The target is a protein serine/threonine kinase from Neoptera, possibly just one domain of it: MKIFIVALALIALAAAKPQDDKYTTKYDSVDIDEILKSERLFKNYYACLMDTGACTPDVNELKRVLPEALENNCAKCSEKQQNDSTKTIKFLTENKPEEWKALKAKYDPDNKYVEKYVADADKEGIKL

The starting nanobody, numbered sequentially along the chain: QVQLQESGGGLVQPGGSLRLSCAASGLTSKYYSIGWFRQAPGKEREFVAMIFLLVDYTDYADSVKGRFTISRDNGKNTVYLQMDSLKPEDTAVYYCAAAFAFFDPNTADSEIDSWGQGTQVTVSS

A model of the two together, with the target as the first chain:
């Protein structure tokens, strides 16, 4: 799983469980590519996730749902949230290895989600 | 290029109110923040308030929390600073500022993309 960040949201099959069980899409207008390509936006969002900086409402929502999404393989995520999470994890593992390591330590300290999802991540070419 | 035009400054008695406006043009992204810094004579410019336009997230310097409110016009890039319960220590030139992403009290002046020319606020009896 492709899981530790923004809408980890993403590998769960959207078709698995429907409508009333979905996370809010209020922030789906956020363009993950804009965040990832901007050092400053990335740094702002990363600081919120690490509890070292200001948190916007969209990242606060991510933090709120993250434990459940990790546990249930993003079963309640929208299709966009699923796609964004995969893209974000790939970006982190390829371009931000120290931040990826820190986020894993904070949100998966026992490595249980990495272990749970490593096979799925390998199919996507992602080294958890 | 982002261009910023402030208005609304003036002279007011302690305990009074003013509303500053900042009209922004040339914003090419919803990922900009617009806000306010101020500079009193002989002091460094300091953060006052900002709004991150993507999600309308707001932040304030501790010295103005509960007294100042930042807001924006719907569908326009005009940002307002409502200043209530004004004190003599609020006397300063207030500068509108814009930056990609969002800024806070720790953001250096060099990280700001555009500055307005400033508007004077004087709180005096």

All structures and binding effects here came from computation, not experiment.

## Variant 1: Y31L

Y31L, in CDR1, left predicted binding about the same. The tyrosine had lain against target D31, E34 and L41 and hydrogen-bonded to the D31 backbone. Leucine kept only the E34 and L41 contacts, but binder S29 gained a hydrogen bond to E34, perhaps compensating. The starting design remained the running best.

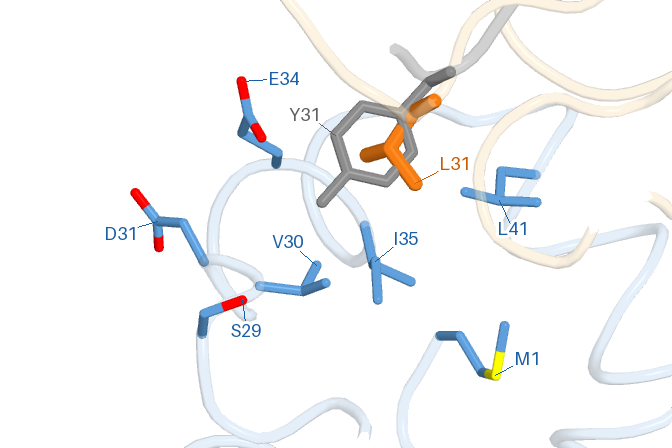
Y31L near target D31, E34 and L41, with the old side chain gray, the new one orange and target residues blue. Only one of the repeated predictions is pictured each time, with dashes for its possible hydrogen bonds; a bond that most other predictions lack is treated as absent in the text.

## Variant 2: A99L

With A99L in CDR3, the nanobody was predicted to bind better. Alanine had hardly reached target R40, while leucine rested against it. Covering part of arginine's long side chain probably outweighed the loss of binder E111's backbone hydrogen bond to R40. This became the running best.

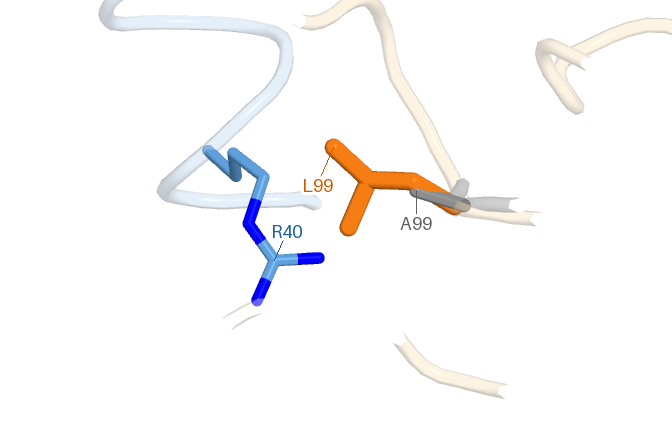
A99L beside target R40.

## Variant 3: D113Y

D113Y was predicted to bind worse and was dropped. The CDR3 aspartate had only grazed target R40, and the variant could not be placed reliably. Losing negative charge near an arginine may have mattered, but the contacts don't settle it.

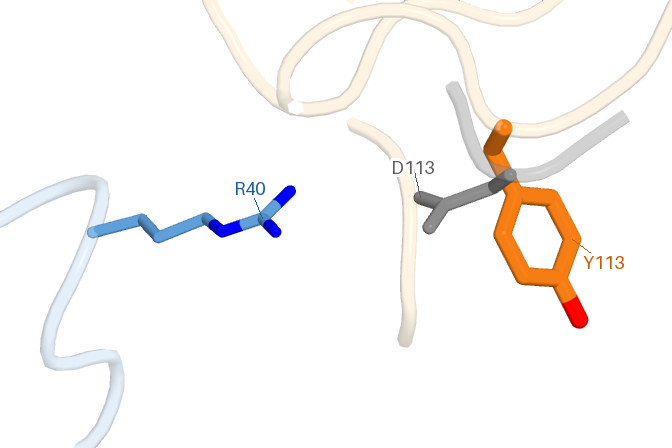
D113Y and target R40.

## Variant 4: Y31R+F102M

Y31R+F102M was predicted to bind far worse, with no dependable pose, and was discarded. It removed two interface rings at once: Y31, by target E34 and L41, and CDR3's F102, against target L41, N44, Y45 and T56. Neither substitution could be blamed individually.

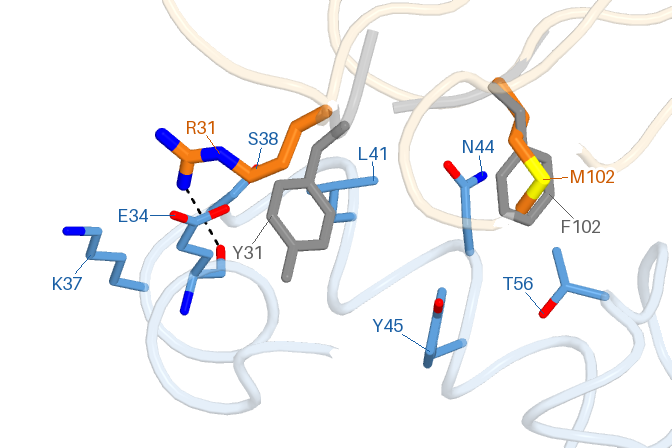
Y31R+F102M with target E34, L41, N44, Y45 and T56.

## Variant 5: V55N+Y57S

Predicted binding was far worse for V55N+Y57S, in CDR2. V55 had nestled against target Y27, T56, P57 and D58, and Y57 against T56 and P57. Polar replacements probably covered this patch poorly, though no trustworthy pose emerged to check. Neither was kept.

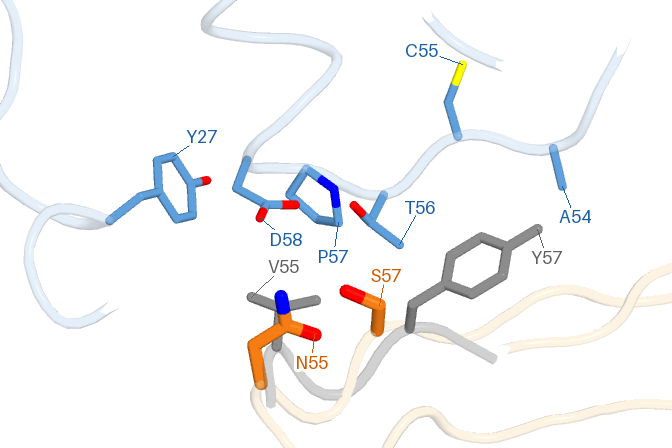
V55N+Y57S near target Y27, T56, P57 and D58.

## Variant 6: Y57S+D113A

Y57S+D113A was predicted to bind far worse and was set aside. The ring over target T56 and P57 was gone, as was the charge near R40, and the pose was uncertain. Sharing Y57S with variant 5 suggested that the ring mattered, although that substitution was never tested alone.

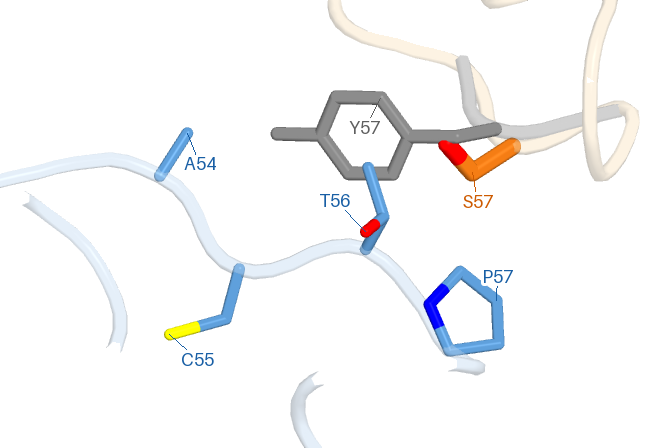
Y57S by target T56 and P57, with the variant laid onto the earlier design's pose.

## Variant 7: F52G

On its own, F52G was predicted to bind worse. This CDR2 phenylalanine had spanned target L41 and T56, whereas glycine made no consistent contact. A new hydrogen bond from binder S29 to target E34 apparently could not replace that hydrophobic cover, so F52 stayed.

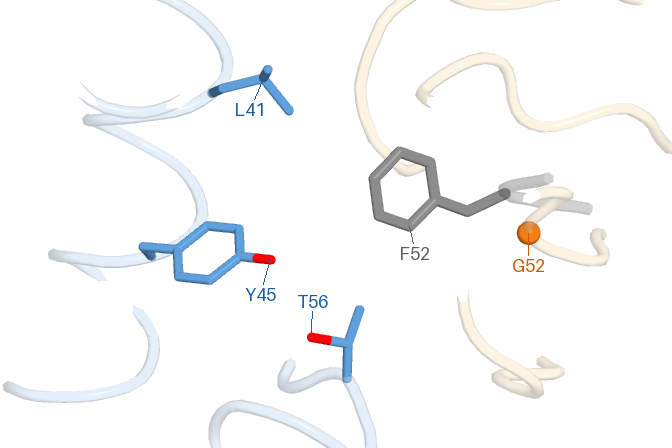
F52G near target L41, Y45 and T56.

## Variant 8: Y31R

Y31R alone was predicted to bind worse and was not kept. Arginine still touched target E34 and L41 and formed a salt bridge with E34, but lost the hydrogen bond to the D31 backbone. Binder V55, F100 and A101 also lost contacts, so the charge pair may have come at the expense of overall fit.

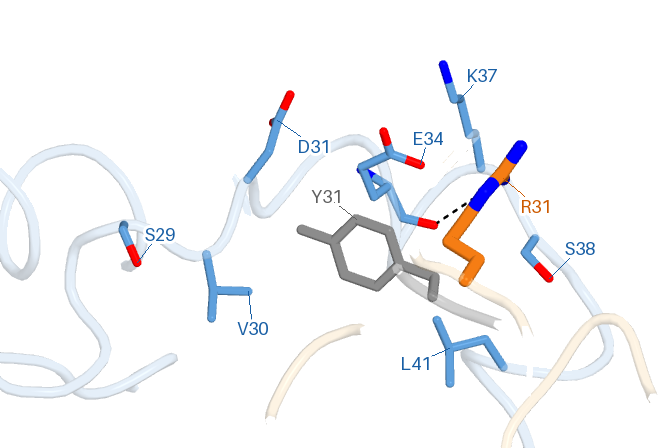
Y31R with target D31, E34 and L41.

## Variant 9: Y31Q+L99I

The Y31Q+L99I variant was predicted to bind worse. Glutamine hydrogen-bonded to the backbone of target E34 instead of D31. Isoleucine, which branches closer to the main chain than leucine, scarcely reached target R40, though binder E111 gained a salt bridge there. Either substitution could have been responsible, and both were dropped.

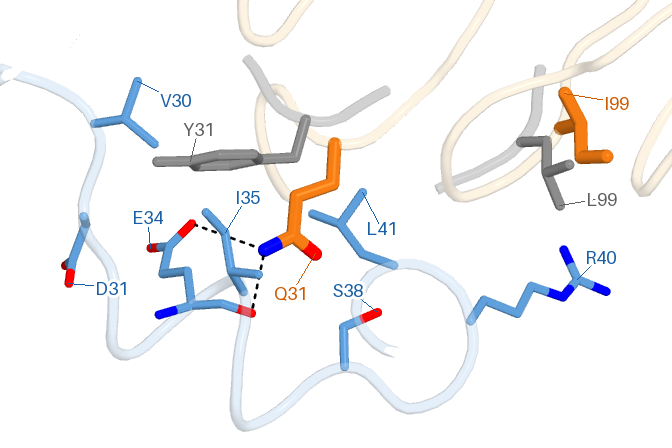
Y31Q+L99I near target D31, E34, R40 and L41.

## Variant 10: Y31Q+F102K

Y31Q+F102K was also predicted to bind worse, leaving the running best unchanged. Glutamine touched only target L41. Lysine held none of F102's contacts, including the backbone hydrogen bond to target N44, and CDR2 lost contacts too. A charged side chain plausibly suited this uncharged patch poorly, but its effect was not isolated.

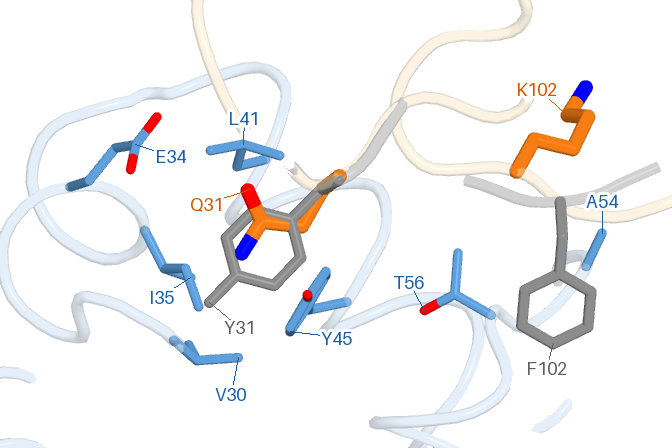
Y31Q+F102K near target E34, L41, Y45 and T56, with the old binder laid onto the new pose.

## Variant 11: A101G+F102M

A101G+F102M, in CDR3, was predicted to bind better and became the running best. Glycine only brushed target R40, L41 and N44, where alanine had leaned on the first two. Methionine gave up L41 and Y45 but kept T56 and N44, including the backbone hydrogen bond. Binder E111 gained a salt bridge to R40. A more flexible loop may have settled more comfortably; in any case, F102M was tolerable here despite variant 4.

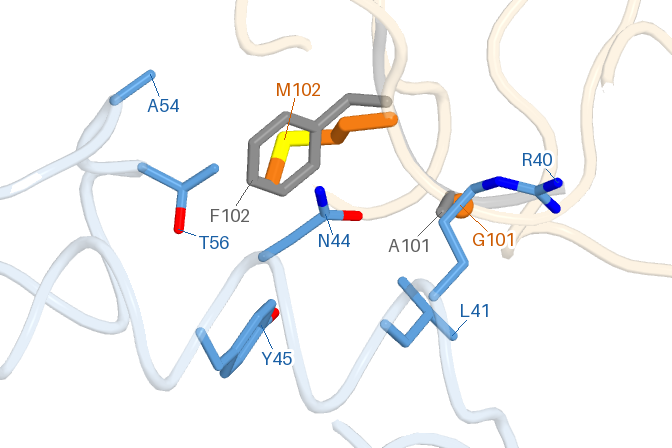
A101G+F102M with target R40, L41, N44 and T56.

## Variant 12: F52G+L54Y

The prediction for F52G+L54Y was worse binding, and neither was retained. Tyrosine kept leucine's contact with target V30 and added hydrogen bonds to the Y27 and V30 backbones. Glycine again abandoned target L41 and T56, which, given variant 7, was the likelier cause.

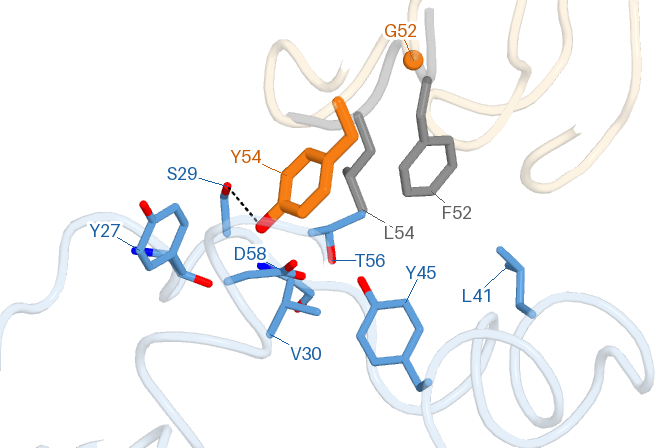
F52G+L54Y near target Y27, V30, L41 and T56.

## Variant 13: N106D+E111D

N106D+E111D was predicted to bind better and was carried forward. In CDR3, N106 had made no lasting contact, but D106 formed a salt bridge with target K43, as did binder D104. The shorter D111 lost its predecessor's bridge to target R40. Pairing two acids with the lysine was a plausible source of the gain, although the substitutions were not separated.

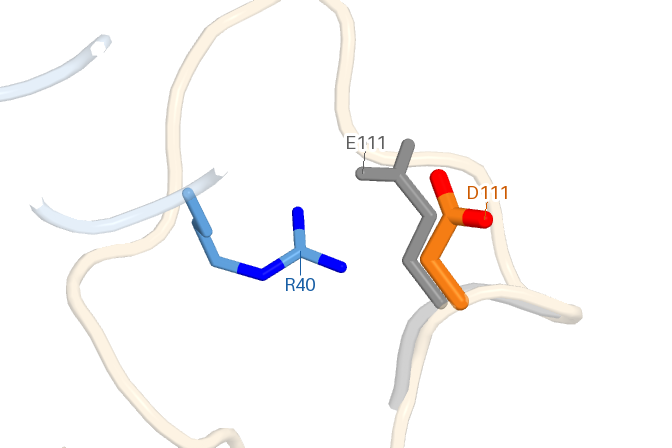
E111D beside target R40.

## Variant 14: F100Y+D109T

With F100Y+D109T, predicted binding was worse, so the running best stood. Tyrosine stayed against target S38 and L41 and added a hydrogen bond to E34, but the backbone bond to R40 went. Position 109 made no stable contact either way. Both salt bridges to target K43 disappeared, possibly because CDR3 shifted.

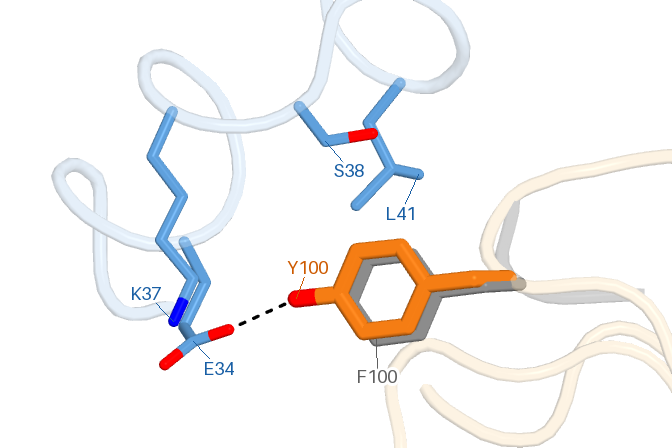
F100Y with target E34, K37, S38 and L41.

## Variant 15: L54A+F100Y+F103R+P105S

L54A+F100Y+F103R+P105S was predicted to bind better and became the running best. This time Y100 hydrogen-bonded to target E34 while the R40 backbone bond and both K43 bridges survived. Alanine gave up the target V30 contact, and positions 103 and 105 had no persistent contacts before or after. Binder S29 and K30 gained hydrogen bonds to target E34 and S29, respectively. The richer polar network may have helped, but no single substitution could be credited.

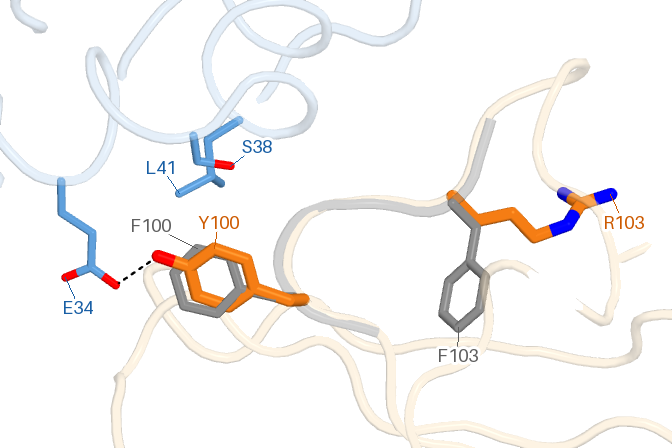
F100Y and F103R, with target E34, S38 and L41.

## Variant 16: Y31A+D111S

Y31A+D111S was predicted to bind far worse and was rejected. Y31 had by now covered target D31, E34, I35 and L41, while alanine just skimmed E34 and L41 and lost the D31 backbone bond. D111 had regained a salt bridge to target R40, which serine reduced to a hydrogen bond. Both losses could have contributed.

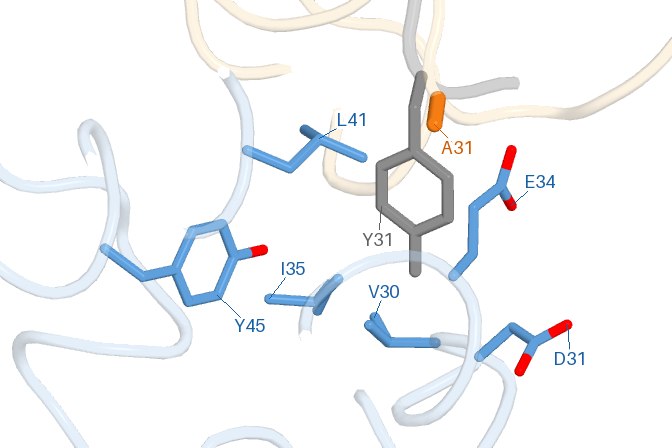
Y31A near target D31, E34, I35 and L41.

## What the predictions favor

The best design was variant 15, predicted to bind far better than the start: QVQLQESGGGLVQPGGSLRLSCAASGLTSKYYSIGWFRQAPGKEREFVAMIFLAVDYTDYADSVKGRFTISRDNGKNTVYLQMDSLKPEDTAVYYCAALYGMRDSDTADSDIDSWGQGTQVTVSS

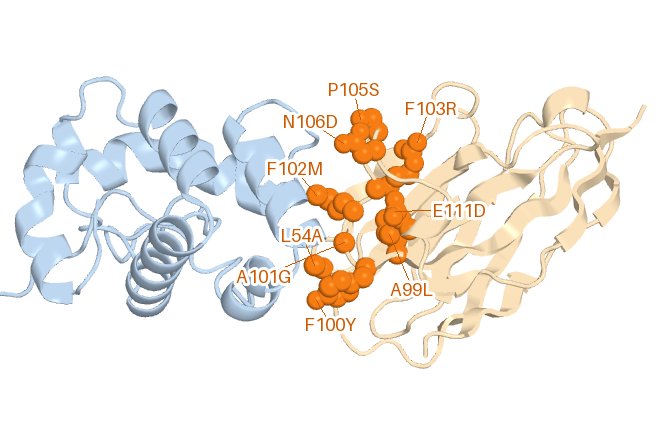
The final complex, with the target pale blue, the binder pale orange and side chains that differ from the start as orange spheres.

The predictions favor substantial nonpolar cover around target L41, supplied by binder Y31, F52 and Y100, with hydrogen bonds to neighboring D31 and E34. Leucine was tolerated at binder position 31. Around target T56, they favor keeping F52, V55 and Y57, with an uncharged, hydrophobic residue at 102 whose backbone bonds to target N44. Target R40 suited binder L99 and an acid at 111, while K43 paired with binder D104 and D106.

The predictions argue against glycine at binder position 52 and arginine at 31. Evidence against shrinking Y31 to alanine, small polar residues at 55 and 57, and lysine at 102 came only from combinations. Replacing D113 also looked unfavorable despite its minimal contact. Added hydrogen bonds or salt bridges were no guarantee of better predicted binding when existing contacts were lost.